User: A phenylalanine stands out among the prolines and glycines at the tail of ThiamineS protein from Actinomycetes. How does an antibody Fv fare against this site?

The target: MASDPGENRSSATPVTVRFWAAARAAAGVTEAGVSAATVGEARAELVRRIPDLEPLLPLCSVLVDGVRADVDHPLTPGSVIEVLPPFAGG

The starting Fv: VH: EVQLVESGPGLVQPSQSLSITCTVSGFSLSSYNVHWVRQSPGKGLEWLGVIIPGGFKHYNAAFISRLSITKDNSKSQVFFKMNSLQPNDTAVYYCDRADDDLEGFAYWGQGTLVTVSA VL: DVLMTQSPLSLPVSLGDQASISCRSSQTVFEFDGDSMLEWYLQKPGQSPKLLIYKASNRFYGVPDRFSGSGSGTDFTLKISRVEAEDLGVYYCFQLDPDVLTFGGGTKLEIK

Computed backbone of the complex, before any changes:
């Protein structure tokens, strides 16, 4: 298989990613649909689609269905991932 | 000791731009957000915007068309610029930092008064 | 936009009184990891605001235990059990939504 920008993953877990504040500005959209099994996979796919997110996403907190999640957190169909830049500092 | 100090022009003519420098010490701008807040008799306290590590920004929607926040990590300085000032922009302008572990603005500068004359 | 309404605008007290200050939000205050993102600040004359309460009910370091915060959803209260002279000034609530950060209009605590 050559490059992957067109690879079809219709059988993966469909989730919605919502961007807040500075993350929305960097993403250029309020939401994006992603197929991924974990938060880390969703994050990698977002960076592939929207390279400007790469330096920002490591700084952000992530909520999955309202609960704080790390990169290993599993996703279920219809999950909502919320990407929150830091409110305070480090 | 964490400190923030605002330095601004004092007096600004209508329709001109405001530039304020926040000089920080006791922490690194590569690790902490810096927020801007102003206080005026007519509107009280207003949150204006934030610059976060990596230089990403978020602004109050009411100010987004005329506000620019930038920084220089190596100089420990955050730069606040607001265009098209009018008399109702007269206020004390603050830069702030939150506590290490908490979300609250634990550290405020002393503030700088900006007066926009008629 | 999130409107924060404080009441009363002015609260005259005698030293030693209990004081109660209300903050009401036009929509449910953002919850992060189960905590309401609502804060209380005191600004004494000639000073910058100082943080008193974070996440609705937690006292910031060094804040006396006569200050207590409570509430959830849209309604929040700051109580001062025995007002001292150092407590006089203007109290502000502040809500922190990731997109919209809004102060209340203030409540002036002053001597009768």
């Amino acid at each position: 298989m050559a490059s992957d920008p067109g690879e079809n993953r219709s059988s993966a877990t469909p989730v919605t990613v919502r961007f807040w504040a500075a993350a929305r500005a960097a993403a250029g959209v309020t939401e994006a649909g992603v197929s991924a099994a974990t938060v880390g996979e969703a994050r990698a796919e977002l960076v592939r689609r929207i390279p400007d997110l790469e330096p920002l996403l490591p700084l952000c907190s992530v909520l999955v269905d309202g609960v704080r999640a790390d990169v290993d957190h599993p996703l279920t169909p219809g999950s909502v991932i919320e990407v929150l830049p830091p409110f305070a500092g480090g | 000791e964490v400190q923030l100090v605002e330095s601004g022009p004092g007096l600004v003519q209508p329709s001109q731009s405001l530039s304020i420098t926040c000089t920080v010490s006791g922490f690194s701008l590569s690790s902490y957000n810096v927020h801007w807040v102003r206080q005026s008799p007519g509107k009280g306290l207003e949150w204006l915007g934030v610059i976060i590590p990596g230089g990403f920004k978020h602004y109050n929607a009411a100010f987004i068309s005329r506000l620019s926040i930038t920084k220089d990590n190596s100089k420990s300085q955050v730069f606040f610029k607001m265009n098209s000032l009018q008399p109702n922009d007269t206020a004390v302008y603050y830069c702030d930092r939150a506590d290490d572990d908490l979300e609250g603005f634990a550290y405020w500068g002393q503030g700088t008064l900006v007066t926009v004359s008629a | 936009d999130v409107l924060m309404t404080q009441s009363p605008l002015s609260l005259p007290v005698s030293l030693g009184d209990q004081a109660s200050i209300s903050c009401r939000s036009s929509q449910t205050v953002f919850e992060f990891d189960g905590d309401s993102m609502l804060e209380w600040y005191l600004q004494k004359p000639g000073q910058s605001p100082k943080l008193l309460i974070y996440k609705a009910s937690n006292r910031f370091y060094g804040v006396p235990d006569r200050f207590s915060g409570s509430g959830s959803g849209t309604d929040f209260t700051l109580k001062i059990s025995r007002v001292e002279a150092e407590d006089l000034g203007v109290y502000y609530c502040f809500q922190l939504d990731p997109d919209v950060l809004t102060f209340g209009g203030g409540t002036k605590l002053e001597i009768k």

Model: Every structure and outcome here is a computer prediction, not a measurement. That phenylalanine is Phe87. Numbering is sequential along each chain. Antibody residues are marked heavy or light, and unmarked ones are the target's.

User: The first step is heavy Gly55→Ser + heavy His58→Thr + light Phe32→Tyr. The glycine makes no lasting contact, the histidine touches Ala21, and the phenylalanine meets Ser61, Leu63, Arg68 and Leu84. Would binding suffer?

Model: No, it is predicted to improve, and this becomes the running best. Heavy Thr58 adds a hydrogen bond to Ala22's backbone, and light Tyr32 adds one to Ser61. Light Asp33 also engages Arg68. Any of these may help.

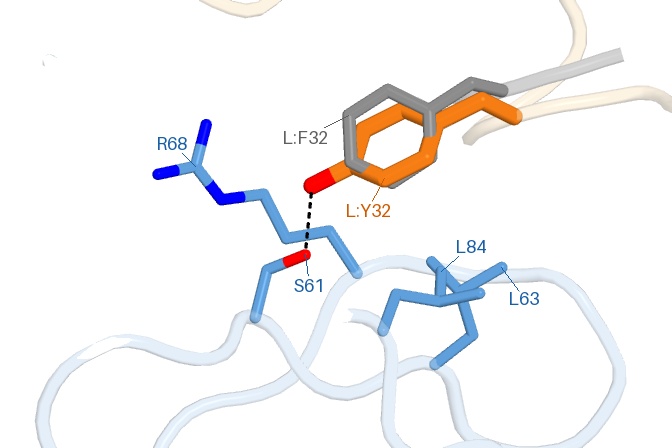
Light Phe32→Tyr beside Ser61, Leu63, Arg68 and Leu84, with the old side chain gray, the new orange and the target blue. The close-ups each come from a single predicted structure, whose polar contacts are dashed; a bond that most other predictions lack is treated as absent in the text.

User: Does heavy Asp101→Phe + light Asp33→His + light Pro98→Ile improve or spoil binding? The aspartates hydrogen-bond to the Phe87–Ala88 and Arg68 backbones respectively, and the proline rests against Trp20, Leu84 and Phe87.

Model: It is predicted to spoil it badly. No reliable complex emerges, and with three contact points changed, the cause is unclear.

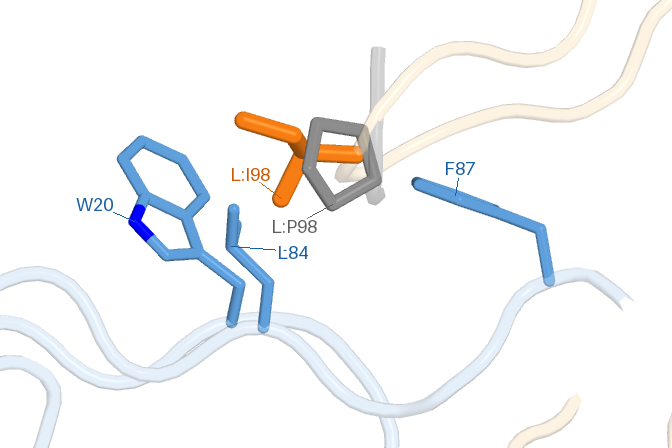
Light Pro98→Ile among Trp20, Leu84 and Phe87.

User: Heavy Phe56 covers Ala22, Pro55, Leu56 and Leu59. Light Asp99 touches Trp20, bonds to Ala21's backbone and forms a salt bridge with Arg24. Would heavy Phe56→Val + light Asp99→Thr mature affinity?

Model: No, predicted affinity erodes sharply, and the placement becomes uncertain. Valine probably covers less of that hydrophobic patch, and threonine has no charge to offer Arg24.

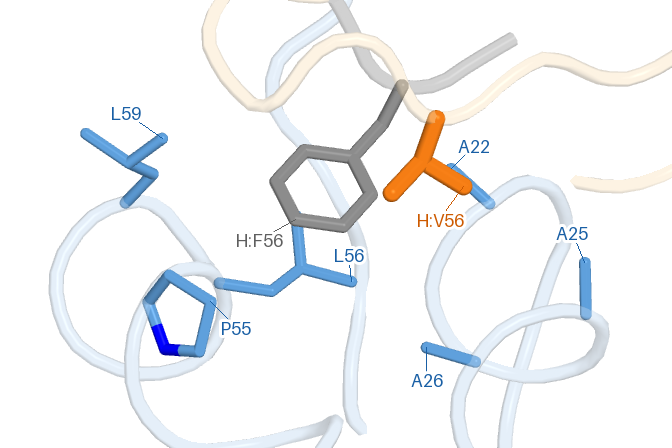
Heavy Phe56→Val near Ala22, Pro55, Leu56 and Leu59.

User: Would binding suffer with heavy Phe56→Leu + heavy Ala98→Val + heavy Asp101→Glu? The phenylalanine covers that same patch, the alanine touches Ala88, and the aspartate holds Pro86 through Ala88.

Model: Yes, severely, by prediction. Heavy Val98 still touches Ala88, but heavy Leu56 misses Pro55 and Leu59, and heavy Glu101 leaves the tail. Both losses may contribute.

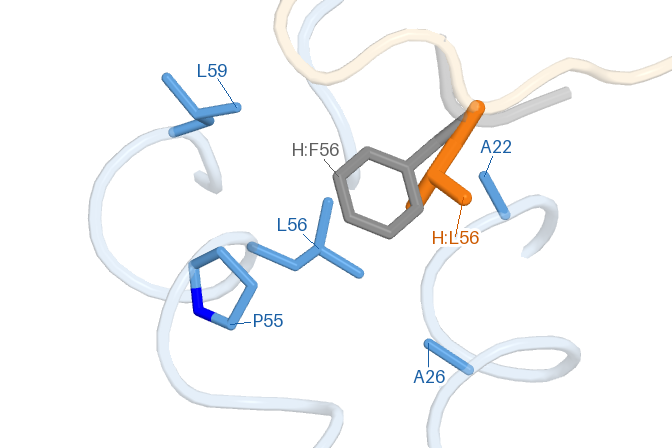
Heavy Phe56→Leu near Ala22, Pro55, Leu56 and Leu59.

User: Heavy Asn33 hydrogen-bonds to the backbone of Pro86, Phe87 and Gly89, and light Asp33 to that of Arg68. Does heavy Asn33→Phe + light Asp33→Leu help or harm?

Model: The predicted harm is large, with no dependable binding arrangement. Neither new side chain can make those hydrogen bonds, which is a likely reason.

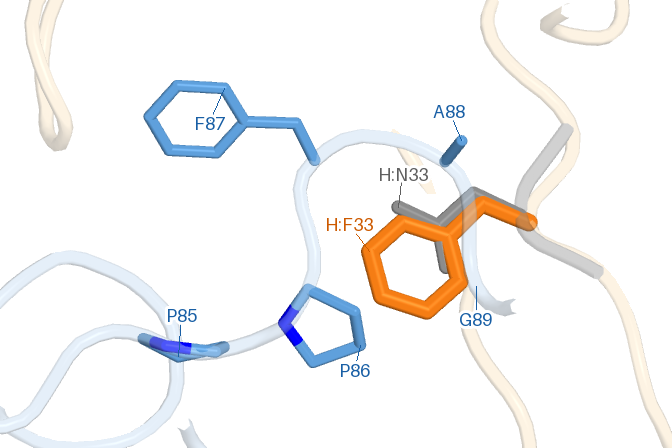
Heavy Asn33→Phe, overlaid on the earlier pose beside Pro85 through Gly89.

User: Is heavy Ser31→Leu + heavy Asn33→Phe + light Pro98→Phe affinity-maturing? The serine grazes Gly90, the asparagine grips the tail, and the proline meets Trp20, Leu84 and Phe87.

Model: No, computed affinity falls steeply, and the Fv has no trustworthy position. The added rings may crowd both sides of Phe87.

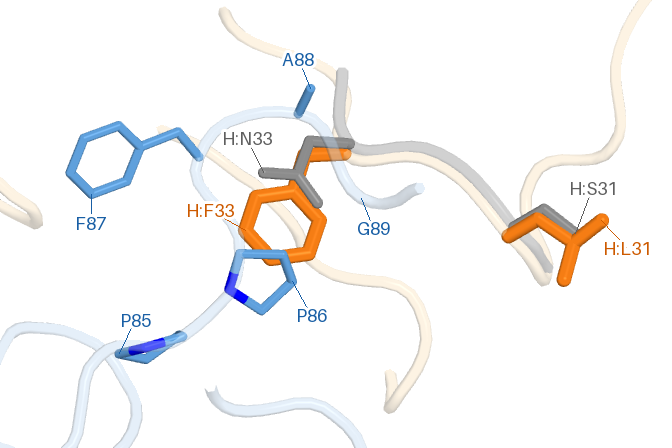
Heavy Asn33→Phe and heavy Ser31→Leu, overlaid on the earlier pose beside Pro85 through Gly89.

User: Heavy Ala98 touches Ala88, heavy Asp100 only brushes it, and light Ser36 has no regular contact. Would heavy Ala98→Met + heavy Asp100→Glu + light Ser36→Thr weaken binding?

Model: No, modelled binding improves, making this the running best. Heavy Met98 reaches Phe87 as well as Ala88, while heavy Glu100 skims the tail and light Thr36 stays clear. Heavy Glu103 meets Phe87 too, and heavy Tyr32 meets Gly89 and Gly90. Fuller enclosure of the tail may explain the gain.

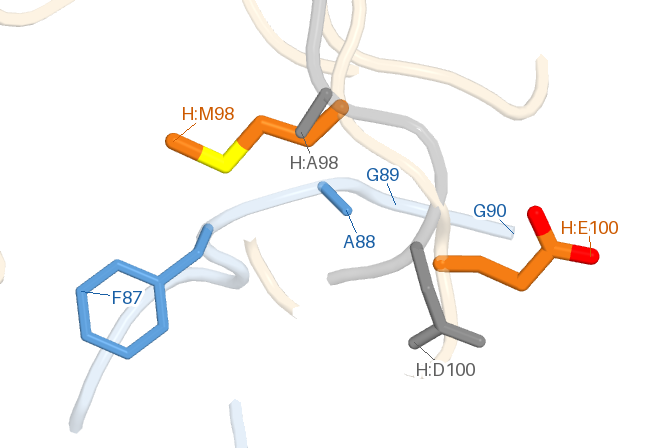
Heavy Ala98→Met and heavy Asp100→Glu beside Phe87 through Gly90.

User: Light Asp33 lies against Arg68 and bonds to its backbone. Does light Asp33→Ser alone improve or spoil things?

Model: It is expected to weaken binding. Serine loses Arg68, and light Asp97 loses Trp20. Aspartate's greater reach, and perhaps its charge, seem useful here.

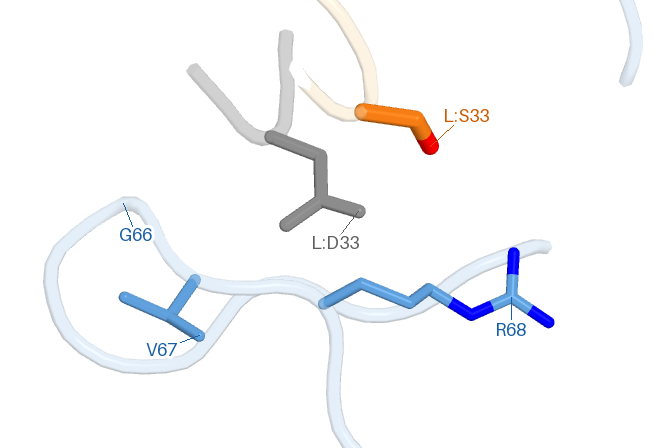
Light Asp33→Ser beside Gly66, Val67 and Arg68.

User: Would heavy Asn33→Ser + light Asp99→Tyr mature affinity? The asparagine bonds to Pro86, Phe87 and Ala88, and the aspartate to Ala21 and Arg24.

Model: No, predicted affinity drops heavily, without a credible docking. Serine may be too short for the tail's backbone, and tyrosine cannot keep the salt bridge.

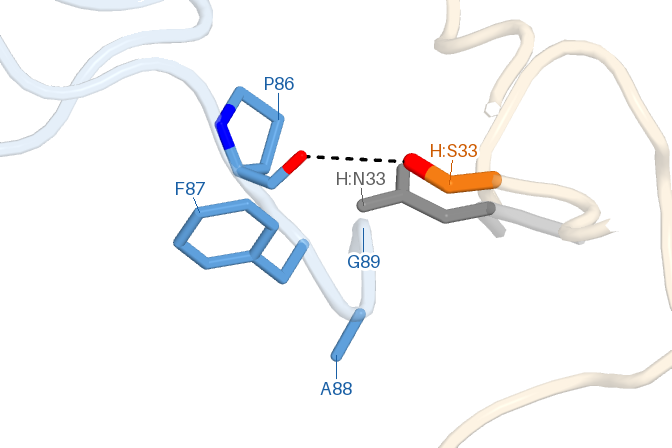
Heavy Asn33→Ser beside Pro86 through Gly89.

User: Light Tyr32 now hydrogen-bonds to Ser61 and Arg68 and touches Leu63, Leu84 and Phe87, while light Asp33 holds Arg68. Would binding suffer with light Tyr32→Leu + light Asp33→Asn?

Model: Yes, it is predicted to decline. Light Asn33 keeps the backbone bond, but light Leu32 retains only Leu63, and light Phe30 loses Trp20 and Phe87. Losing the hydroxyl, the charge or both could be responsible.

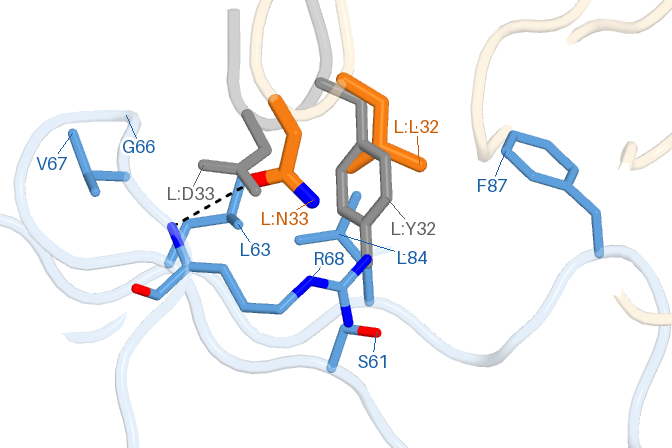
Light Tyr32→Leu and light Asp33→Asn near Ser61, Leu63, Arg68, Leu84 and Phe87.

User: Does heavy Tyr32→Trp + heavy Asp99→Gly + light Pro98→Thr help or harm? The tyrosine touches Gly89 and Gly90, the aspartate grazes Ala88, and the proline meets Trp20, Leu84 and Phe87.

Model: It harms predicted binding greatly. Heavy Trp32 adds Ala88, heavy Gly99 still grazes it, and heavy Leu102 gains Phe87. However, light Thr98 and heavy Glu103 both lose Phe87, suggesting a disturbed pocket.

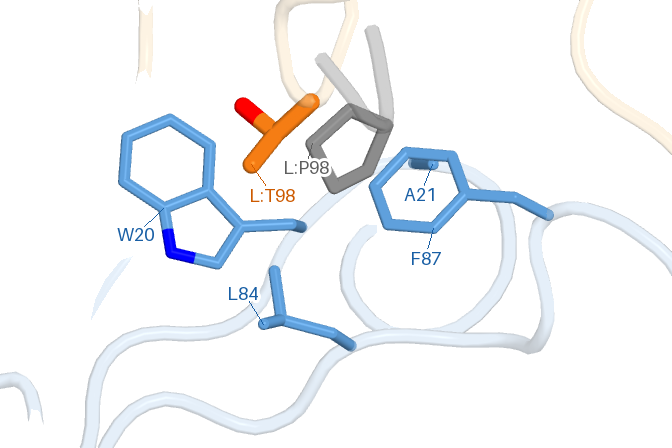
Light Pro98→Thr among Trp20, Ala21, Leu84 and Phe87.

User: Heavy Ser31 shares a backbone hydrogen bond with Gly90, heavy Glu103 touches Phe87, and light Asp99 pairs with Arg24. Is heavy Ser31→Asp + heavy Glu103→Thr + light Asp99→Tyr affinity-maturing?

Model: No, computed affinity erodes severely, and the pose is unreliable. Removing Arg24's partner is again a suspect, though never tested alone.

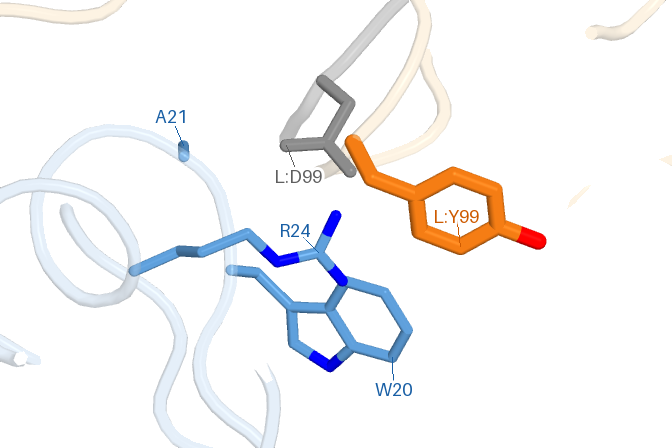
Light Asp99→Tyr beside Trp20, Ala21 and Arg24.

User: Light Leu96 touches Phe87. If light Leu96→Gln were made, would binding suffer?

Model: No, it is predicted to strengthen, giving a new running best. Glutamine still touches Phe87, and light Asp99 settles against Ala21, but heavy Tyr32 and heavy His35 lose tail contacts. These shifts do not explain the gain.

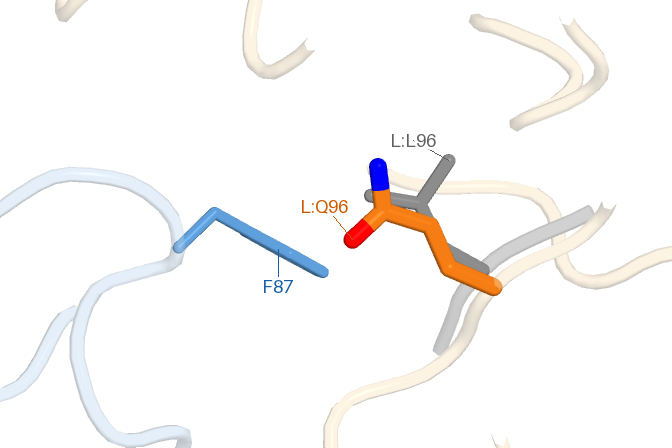
Light Leu96→Gln beside Phe87.

User: Does heavy Ile52→Ala + heavy Thr58→Val + light Phe30→Gln improve or spoil binding? The isoleucine brushes Leu56, Pro85 and Pro86, the threonine holds Ala21 and Ala22, and the phenylalanine meets Trp20, Leu84 and Phe87.

Model: It spoils modelled binding badly, leaving no convincing complex. Removing a ring from that hydrophobic cluster is a plausible cause, though the other replacements may contribute.

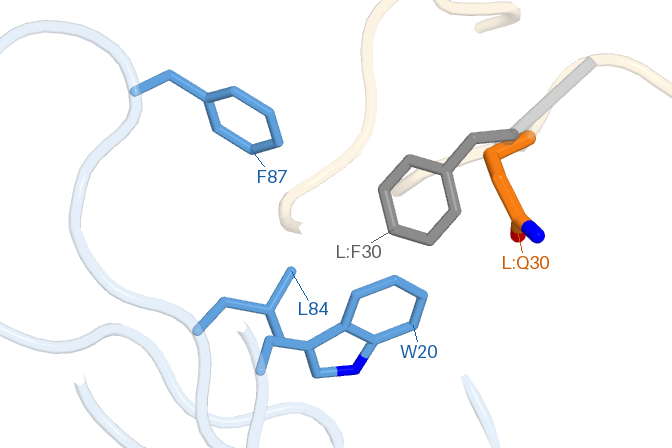
Light Phe30→Gln, overlaid on the earlier pose beside Trp20, Leu84 and Phe87.

User: Heavy Lys57 grazes Ala22. Light Tyr32 bonds to Ser61 and Arg68 and touches Leu63, Leu84 and Phe87. Would heavy Lys57→Thr + light Tyr32→Asn mature affinity?

Model: Yes, predicted affinity rises, and this becomes the running best. Heavy Thr57 remains peripheral, light Asn32 keeps just the Arg68 bond and Phe87, and heavy Thr58 loses its Ala22 bond. Fewer contacts cannot account for the gain, but the results with tyrosine, leucine and asparagine suggest that hydrogen bonding matters more than bulk at light position 32.

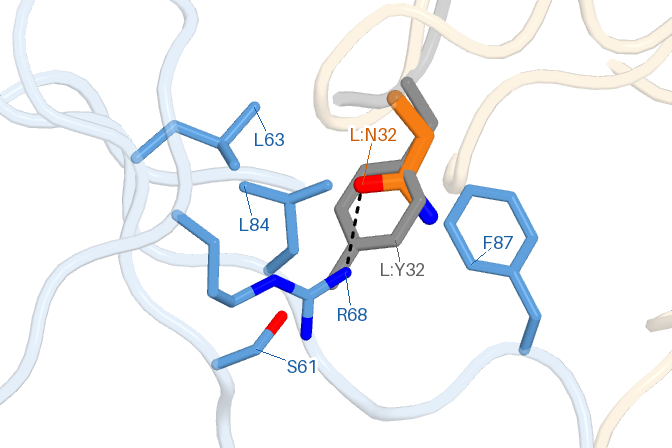
Light Tyr32→Asn near Ser61, Leu63, Arg68, Leu84 and Phe87.

User: Which design is best overall?

Model: That one, carrying the replacements from steps 1, 7, 13 and 15. Its predicted binding is far better than the start's, and its interface is modelled with confidence.

The final Fv: VH: EVQLVESGPGLVQPSQSLSITCTVSGFSLSSYNVHWVRQSPGKGLEWLGVIIPGSFTTYNAAFISRLSITKDNSKSQVFFKMNSLQPNDTAVYYCDRMDEDLEGFAYWGQGTLVTVSA VL: DVLMTQSPLSLPVSLGDQASISCRSSQTVFENDGDTMLEWYLQKPGQSPKLLIYKASNRFYGVPDRFSGSGSGTDFTLKISRVEAEDLGVYYCFQQDPDVLTFGGGTKLEIK

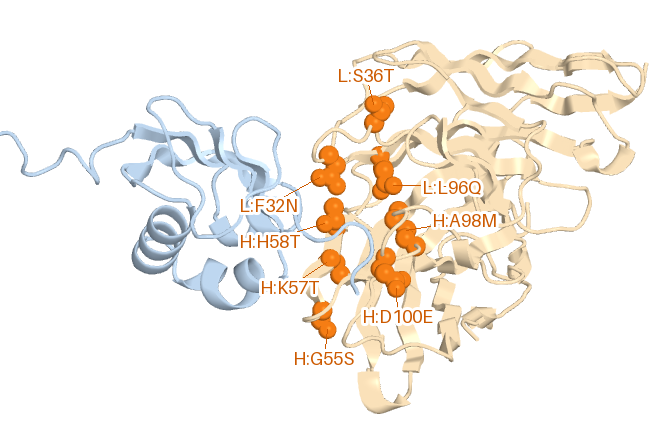
The final complex, with the target pale blue, the Fv pale orange and side chains changed from the start as orange spheres.

User: What does this target want from a binder?

Model: The predictions favor enclosing Phe87 with both chains, through heavy Met98, heavy Glu103 and light Gln96, with the rings of light Phe30 and light Pro98 also covering Trp20 and Leu84. Heavy Phe56 supplies a broad aromatic face for Pro55, Leu56 and Leu59.

Around that core, they favor polar partners: heavy Asn33 for the tail's backbone, acidic light Asp99 for Arg24, and light Asn32 and light Asp33 for Arg68.

They disfavor shrinking heavy Phe56, replacing either of those light-chain rings, and swapping the polar partners for hydrophobic or shorter side chains. Only light Gln96's benefit and light Ser33's cost are isolated, so the rest is inferred from combined replacements.